# Thioredoxin Minibinder Study Guide: Reading Substitutions at an Interface

The target is thiol reductase thioredoxin from Cyanobacteriota.

Target sequence: MTSSTSTISTTAPYLDENDLDRLFASAPLLVVYCTAHWCGPCLTFEPYLDRLAREYAGRIRVVKLDTDLNPTAVTQLAIRSIPSVLVVREGKTVESIVGLVPYRRLCDLVNPFL

Starting minibinder sequence: MKKFLKEARKYAQEYLEKKGLSKKKARKAAQAFYYIFYYNYYNADEDYFVYYFSADMIELIRELADFLILKARKNQ

Co-folded model of the target and the binder:
Amino acid sequence: MTSSTSTISTTAPYLDENDLDRLFASAPLLVVYCTAHWCGPCLTFEPYLDRLAREYAGRIRVVKLDTDLNPTAVTQLAIRSIPSVLVVREGKTVESIVGLVPYRRLCDLVNPFL
Amino acid sequence: MKKFLKEARKYAQEYLEKKGLSKKKARKAAQAFYYIFYYNYYNADEDYFVYYFSADMIELIRELADFLILKARKNQ
Repeated sequence: MTSSTSTISTTAPYLDENDLDRLFASAPLLVVYCTAHWCGPCLTFEPYLDRLAREYAGRIRVVKLDTDLNPTAVTQLAIRSIPSVLVVREGKTVESIVGLVPYRRLCDLVNPFL
Repeated sequence: MKKFLKEARKYAQEYLEKKGLSKKKARKAAQAFYYIFYYNYYNADEDYFVYYFSADMIELIRELADFLILKARKNQ
């Protein structure tokens, strides 16, 4: 029904680039999933980021970034390809991975920074 | 295109058939995995191009195939 205002979602929300500085300030560790709606492999990988958001709730913040709709963020984060996952701390990318990887590798990407 | 892509597709098809998909459905799904892996290979930067058929690729194939099978069972 209309209970969409829950604090913990089963899916990672899409980022509006105008909120990026607020997210950097408020999230202890931000995970940015770089994607686009035309990218089939990106859509296939999307559930992995939703799972990560669920399993790491309270420790990280996971967002999806549509690179066509957020060109300023693409420049600011130096995004070069999709699909990709960035781990961002205090506005600086501290780790990244390009392409589809097993879920274990996503966990390995974030665990050192928790 | 590359030998490792053909091996990944073959593994995906065999895995999906073993998990109960019809031969036709498994072949169609395996071709989608071929595209997914081709995209990773073709669009990765040079350092990522040492990517080859590996334990990580096998693990990824199984994860994606299991997800697909779960969705198919829900739609029965």

The structures and the changes in binding described here all come from a computational model's predictions; none has been measured in the lab.

## L64F

Binder Leu64, in helix 3, packs on target Tyr48. What happens when L64F puts an aromatic ring there?

Predicted affinity is much lower, so the starting design remains the current lead. Leucine and phenylalanine are both hydrophobic, so lost greasiness is not the issue; the larger, flat ring may simply fit less well. The model gives no reliable placement for the variant, so there are no new contacts to check this against.

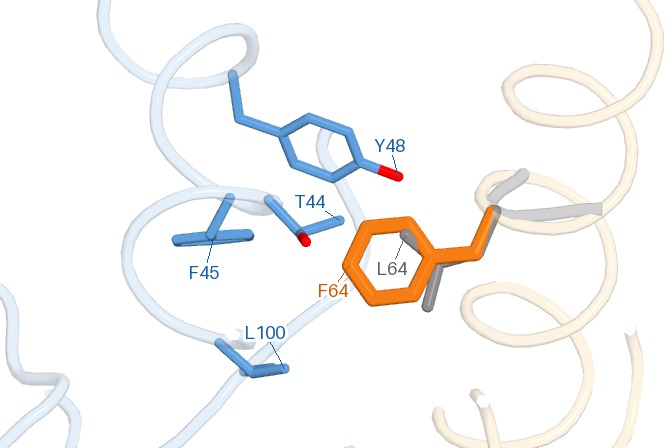
Close-up of L64F, with the old side chain gray, the new one orange and target residues Thr44, Phe45, Tyr48 and Leu100 blue. Here and below, any dashes link polar atoms that lie close in one sampled model; the description keeps to bonds found in a majority of the models.

## Y39E/N43L

Two helix 2 residues change together. Binder Tyr39 packs on target Cys39, Pro41 and Pro83 and hydrogen-bonds to the backbone of Ile82, while binder Asn43 makes only slight contact with Ser81. What does Y39E/N43L do?

The pair is predicted to improve binding greatly, and it becomes the current lead. Glu39 now hydrogen-bonds to the backbone of target Gly40 and still packs on Pro41. Leu43 packs on target Trp38, Cys39 and Pro41, beside thioredoxin's well-known Cys-Gly-Pro-Cys active site. A hydrophobic leucine plausibly suits those neighbors better than a polar asparagine, but the two substitutions arrive together, so their shares cannot be separated.

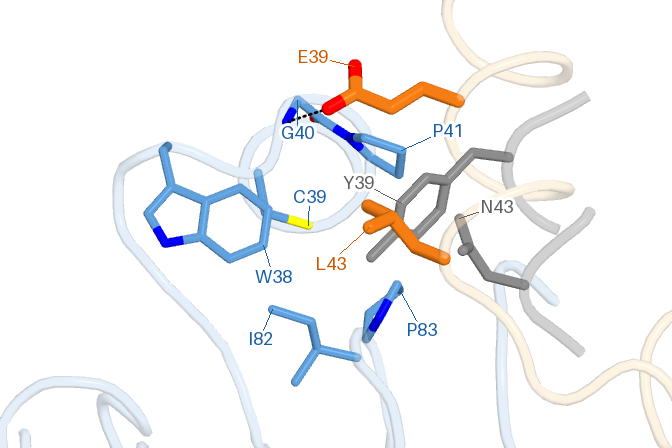
Close-up of Y39E/N43L with target residues Trp38, Cys39, Gly40, Pro41, Ile82 and Pro83.

## Y48V/D56E

Binder Tyr48, in a loop, packs on target Gly99. Binder Asp56, in helix 3, packs on target Pro102 and forms salt bridges with Arg104 and Arg105. Can Y48V/D56E replace them?

This is a much poorer predicted binder, and the current lead stays. D56E keeps the negative charge but lengthens the side chain; Y48V removes an aromatic ring. Either change could be responsible, and without a trustworthy predicted pose the contacts cannot say which.

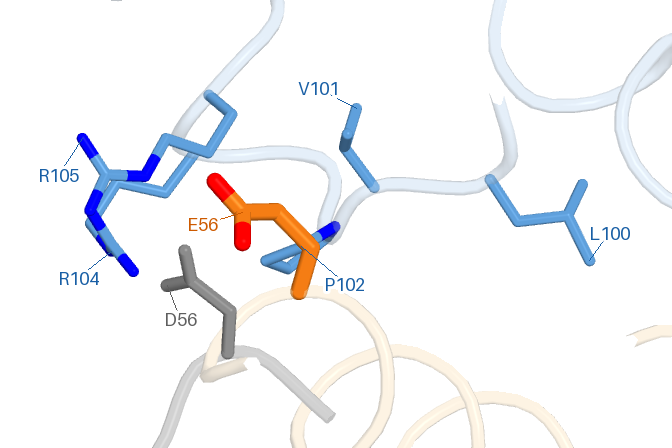
Close-up of D56E laid onto the earlier design's pose, with target residues Leu100, Val101, Pro102, Arg104 and Arg105.

## L64F on the Y39E/N43L background

In the current lead, binder Leu64 touches target Thr44 as well as Tyr48. Does L64F fare differently now that Glu39 and Leu43 are present?

It is still predicted to impair binding, though not as severely as before, and it is not carried forward. Phe64 keeps both contacts and adds target Leu100, while binder Leu60 gains packing on Val101. The contacts therefore don't explain the loss. They do show that a longer contact list need not mean stronger predicted binding.

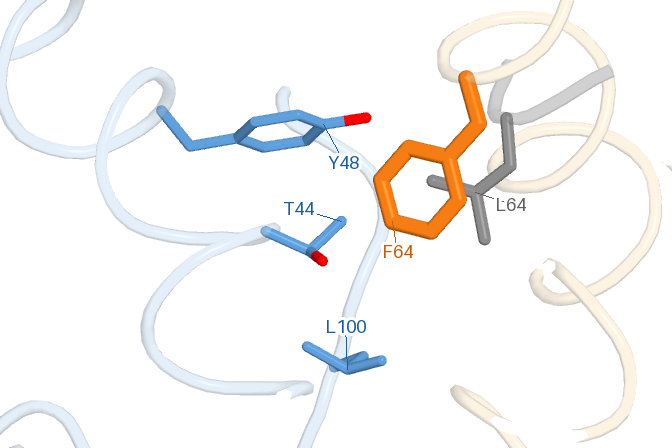
Close-up of L64F with target residues Thr44, Tyr48 and Leu100.

## E39K

Binder Glu39 hydrogen-bonds to the backbone of target Gly40 and packs on Pro41. What if E39K reverses its charge?

The substitution is predicted to be very harmful, and the current lead is unchanged. Lys39 still packs on Pro41, but the hydrogen bond to Gly40 is gone. That loss, along with the switch from negative to positive, is the likely reason. A new contact between binder Glu59 and target Arg104 does not make up for it.

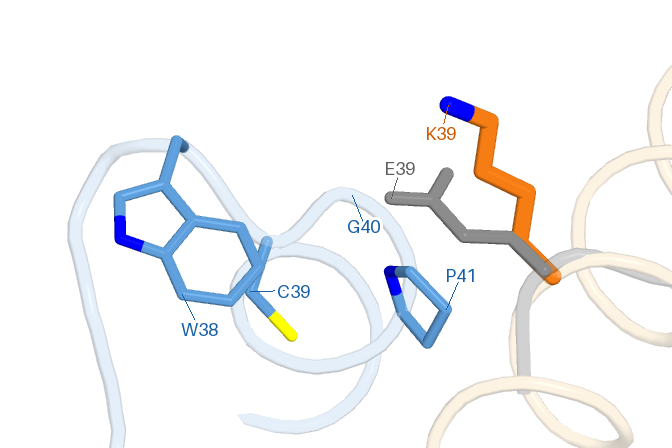
Close-up of E39K with target residues Trp38, Cys39, Gly40 and Pro41.

## E59M/L64M

Both residues sit in helix 3. Binder Glu59 packs on target Pro102 and forms a salt bridge with Arg104; binder Leu64 packs on Thr44 and Tyr48. How does E59M/L64M, with methionine at both, compare?

Predicted affinity falls sharply, and the current lead holds. Methionine is uncharged, so E59M cannot keep the salt bridge, which may account for much of the damage. L64M trades one hydrophobic side chain for another, yet its own effect stays hidden inside the pair.

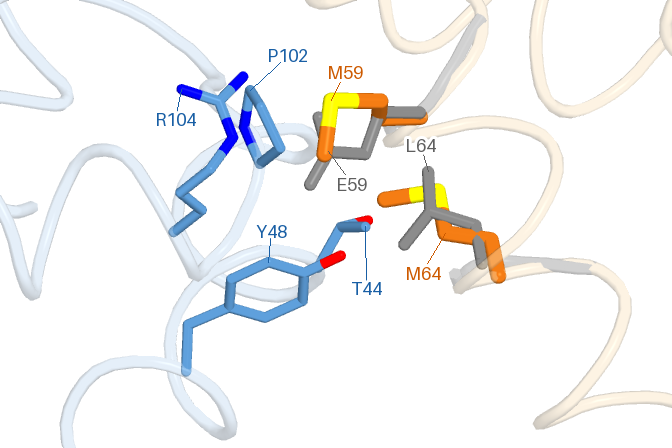
Close-up of L64M and E59M laid onto the earlier design's pose, with target residues Thr44, Tyr48, Pro102 and Arg104.

## E63V

Binder Glu63, in helix 3, hydrogen-bonds to the side chain of target Tyr48 and to the backbone of Tyr103, and packs on Tyr48 and Pro102. Can a small hydrophobic residue, introduced by E63V, do the same job?

The model expects not: the variant is a far poorer predicted binder, and it is dropped. Valine's side chain cannot form hydrogen bonds, so both of those links must go, which probably explains the result.

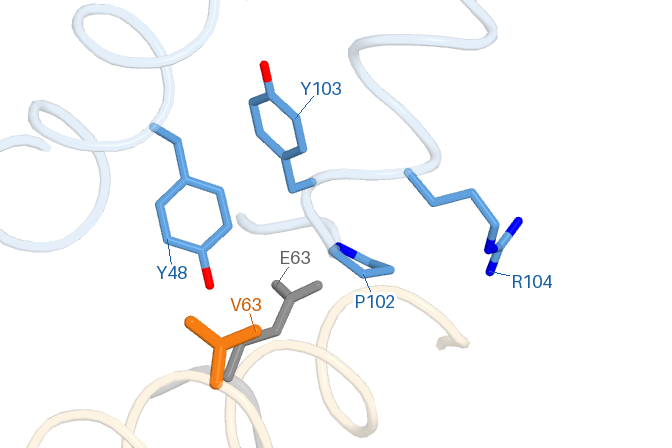
Close-up of E63V laid onto the earlier design's pose, with target residues Tyr48, Pro102, Tyr103 and Arg104.

## E39R/L64Q

E39R makes binder position 39 positive, and L64Q makes position 64 polar. What is the combined effect on contacts with target Gly40 and Pro41 at one end, and Thr44 and Tyr48 at the other?

Together they are predicted to impair binding severely, so neither is kept. E39R reverses a charge, as E39K did, and L64Q puts a polar group where a hydrophobic one had packed. Both are plausible culprits, and this variant cannot divide the blame.

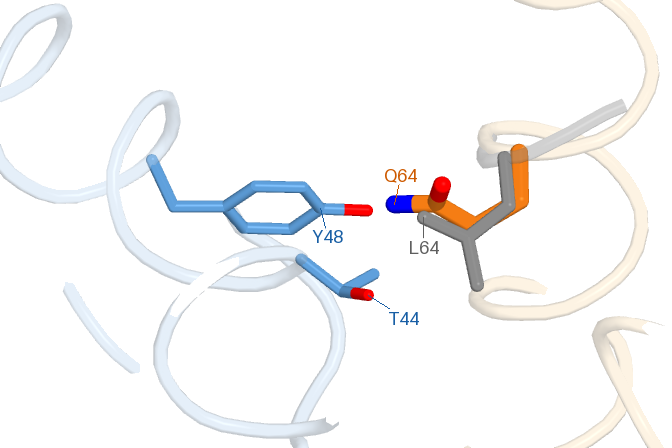
Close-up of L64Q laid onto the earlier design's pose, with target residues Thr44 and Tyr48.

## Y48F

Y48F removes just the hydroxyl group from binder Tyr48, leaving the aromatic ring. Is the ring enough?

Apparently not, since predicted affinity is much lower and the current lead stays. The hydroxyl seems to matter, but the contacts don't show why: the one listed for Tyr48 in the current lead is packing on target Gly99, which a phenylalanine ring might be expected to keep.

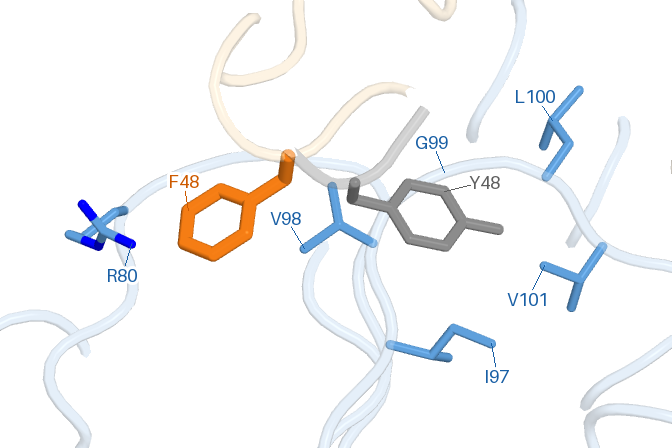
Close-up of Y48F with target residues Arg80, Ile97, Val98, Gly99, Leu100 and Val101.

## E39D/E59M

E39D keeps the negative charge at binder position 39 on a shorter side chain, while E59M again removes the charge that faces target Arg104. How does the pair do?

It is predicted to be very harmful and is not adopted. The loss of the Arg104 salt bridge is a reasonable suspect. Whether aspartate could stand in for glutamate beside target Gly40 remains open, because E39D is not seen alone here.

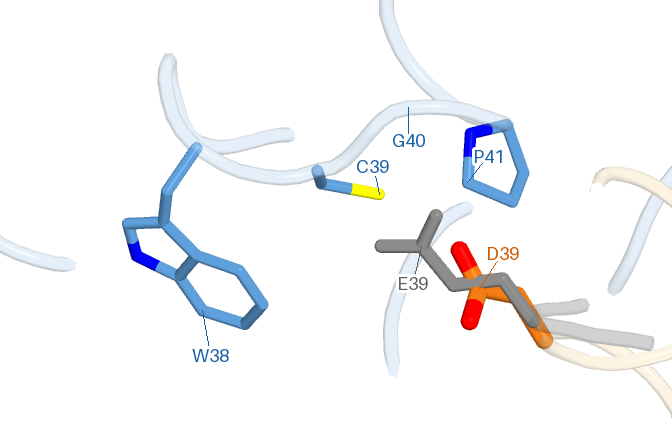
Close-up of E39D laid onto the earlier design's pose, with target residues Trp38, Cys39, Gly40 and Pro41.

## E59M

What does E59M do by itself, with every other residue of the current lead in place?

This single substitution is enough to make a much poorer predicted binder, and the current lead survives. Replacing a charged side chain with a neutral one removes the salt bridge to target Arg104, the likeliest cause. The result also shows that E59M needs no partner to do serious predicted damage.

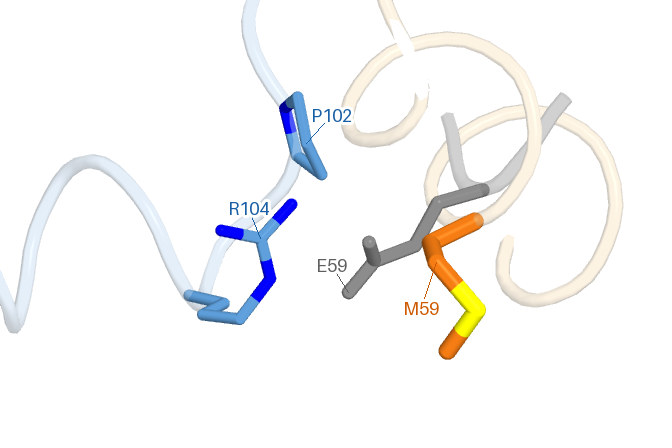
Close-up of E59M laid onto the earlier design's pose, with target residues Pro102 and Arg104.

## N40L/Y48E

Binder Asn40, in helix 2, packs on target Pro41, Gly99 and Leu100 and hydrogen-bonds to the backbone of Leu100. What follows from N40L/Y48E, which makes position 40 hydrophobic and position 48 negative?

Binding is predicted to be greatly weakened, and neither substitution is carried forward. Leucine cannot make asparagine's side-chain hydrogen bond, and glutamate lacks tyrosine's ring. Each loss could matter, but the two are not separated.

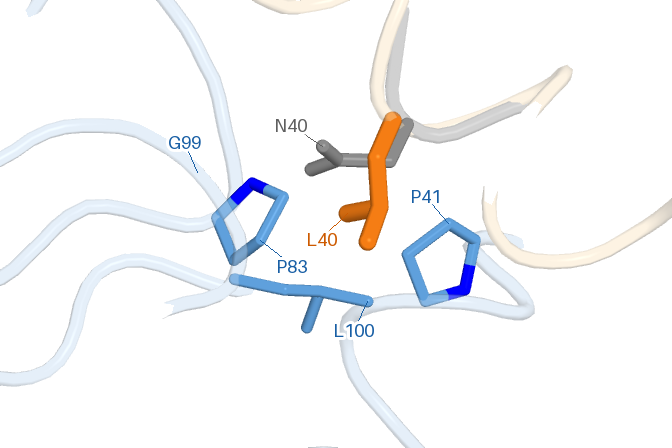
Close-up of N40L laid onto the earlier design's pose, with target residues Pro41, Pro83, Gly99 and Leu100.

## E39R

How does E39R behave without a second substitution?

On its own it is predicted to be very harmful, so Glu39 remains. As with lysine, Arg39 keeps the packing on target Pro41 but loses the hydrogen bond to the backbone of Gly40. Two positive side chains now give the same pattern, which strengthens the inference that this spot disfavors them.

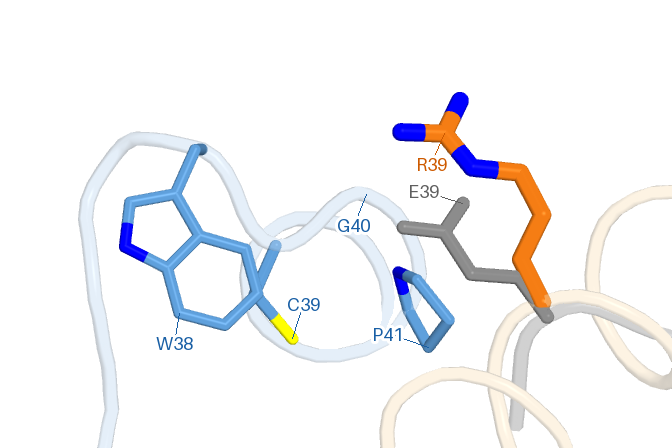
Close-up of E39R with target residues Trp38, Cys39, Gly40 and Pro41.

## D56Y

Binder Asp56 faces target Pro102, Arg104 and Arg105. Could D56Y substitute aromatic contact for charge?

The variant is a much poorer predicted binder, and Asp56 stays. Tyrosine might still pack on a proline, but it is normally neutral and cannot replace salt bridges to two arginines. That is the probable reason, though the model offers no dependable pose to confirm it.

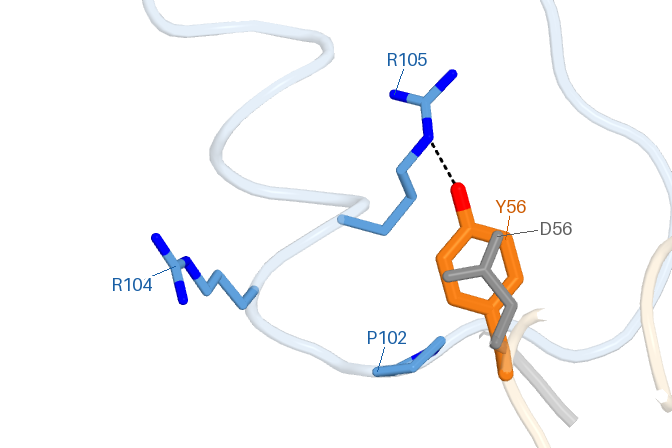
Close-up of D56Y with target residues Pro102, Arg104 and Arg105.

## Y48D

Y48D swaps binder Tyr48 for a small, negatively charged residue. What becomes of its packing on target Gly99?

That packing disappears, leaving only a faint contact with Val98, and predicted affinity is lower. The drop is plain rather than drastic, but the current lead still stands. Losing the large aromatic side chain fits the weaker contact.

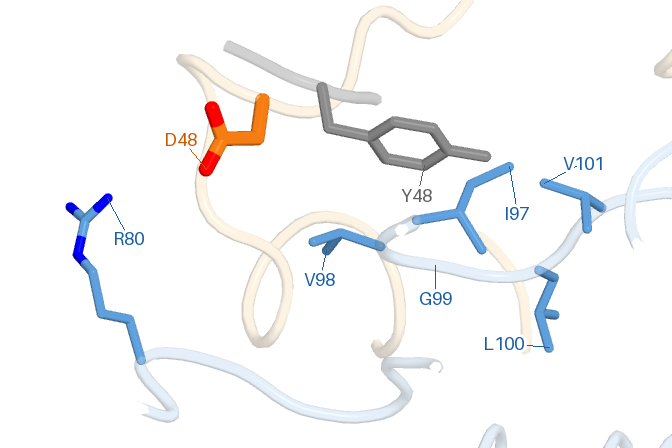
Close-up of Y48D with target residues Arg80, Ile97, Val98, Gly99, Leu100 and Val101.

## A44V

Binder Ala44, in helix 2, lies close to target Ser81, Ile82, Val98 and Gly99 without firm contact. Does the extra bulk of A44V help?

It is predicted to impair binding, and alanine is retained. Val44 does pack on Val98, so the contact list alone would suggest a gain. Crowding by the larger side chain is possible, but the contacts don't demonstrate it.

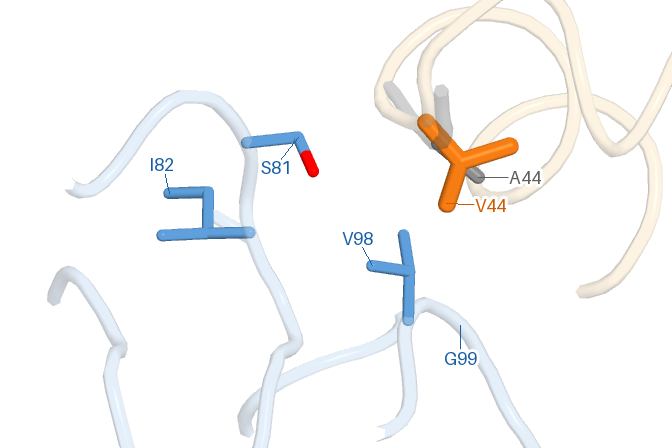
Close-up of A44V with target residues Ser81, Ile82, Val98 and Gly99.

## F67M

Binder Phe67, in helix 3, has no steady contact with the target. What changes when F67M replaces its ring with a flexible, unbranched side chain?

The variant is a better predicted binder and becomes the current lead. Met67 packs on target Pro47 and Tyr48, so a hydrophobic residue that had been idle now takes part in the interface, which plausibly accounts for the gain.

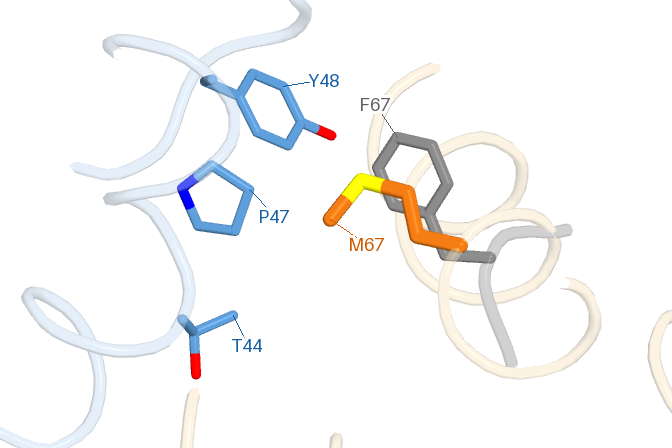
Close-up of F67M with target residues Thr44, Pro47 and Tyr48.

## The best design

The overall best design carries Y39E, N43L and F67M, and is predicted to bind far better than the starting design.

Final minibinder sequence: MKKFLKEARKYAQEYLEKKGLSKKKARKAAQAFYYIFYENYYLADEDYFVYYFSADMIELIRELADMLILKARKNQ

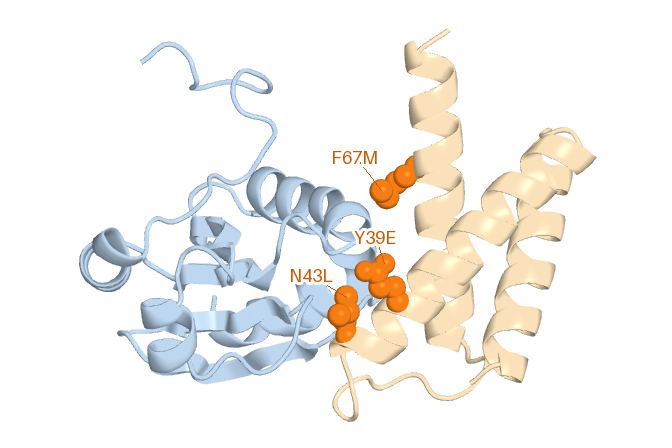
The whole final complex, with the target pale blue, the binder pale orange and the side chains that differ from the start shown as orange spheres.

## What this target wants from a binder

The predictions favor negative charge opposite the target's arginines. Binder Asp56 pairs with Arg104 and Arg105, and Glu59 with Arg104; D56Y and E59M each do severe predicted harm alone. Glu63 should also stay, as its hydrogen bonds to target Tyr48 and Tyr103 are beyond valine's reach.

Near target Gly40 and Pro41, glutamate at binder position 39 is favored, and lysine or arginine is best avoided. Leu43 supplies hydrophobic contact with Trp38, Cys39 and Pro41, though its benefit was seen only alongside Y39E. Asn40 is worth keeping for its hydrogen bond to Leu100, but the evidence against leucine there comes from a pair.

Around target Tyr48, hydrophobic side chains fit: Leu64 and Met67. Phenylalanine at position 64 is disfavored on both backgrounds, while methionine and glutamine there were tested only in pairs. At binder position 48, tyrosine is favored over phenylalanine and aspartate, and in the final model it hydrogen-bonds to the backbone of Leu100. At position 44, small alanine is preferred to valine.

The broader lesson is to match charge and polarity first, then add hydrophobic contact where a residue is idle, remembering that extra contacts alone do not guarantee better predicted binding.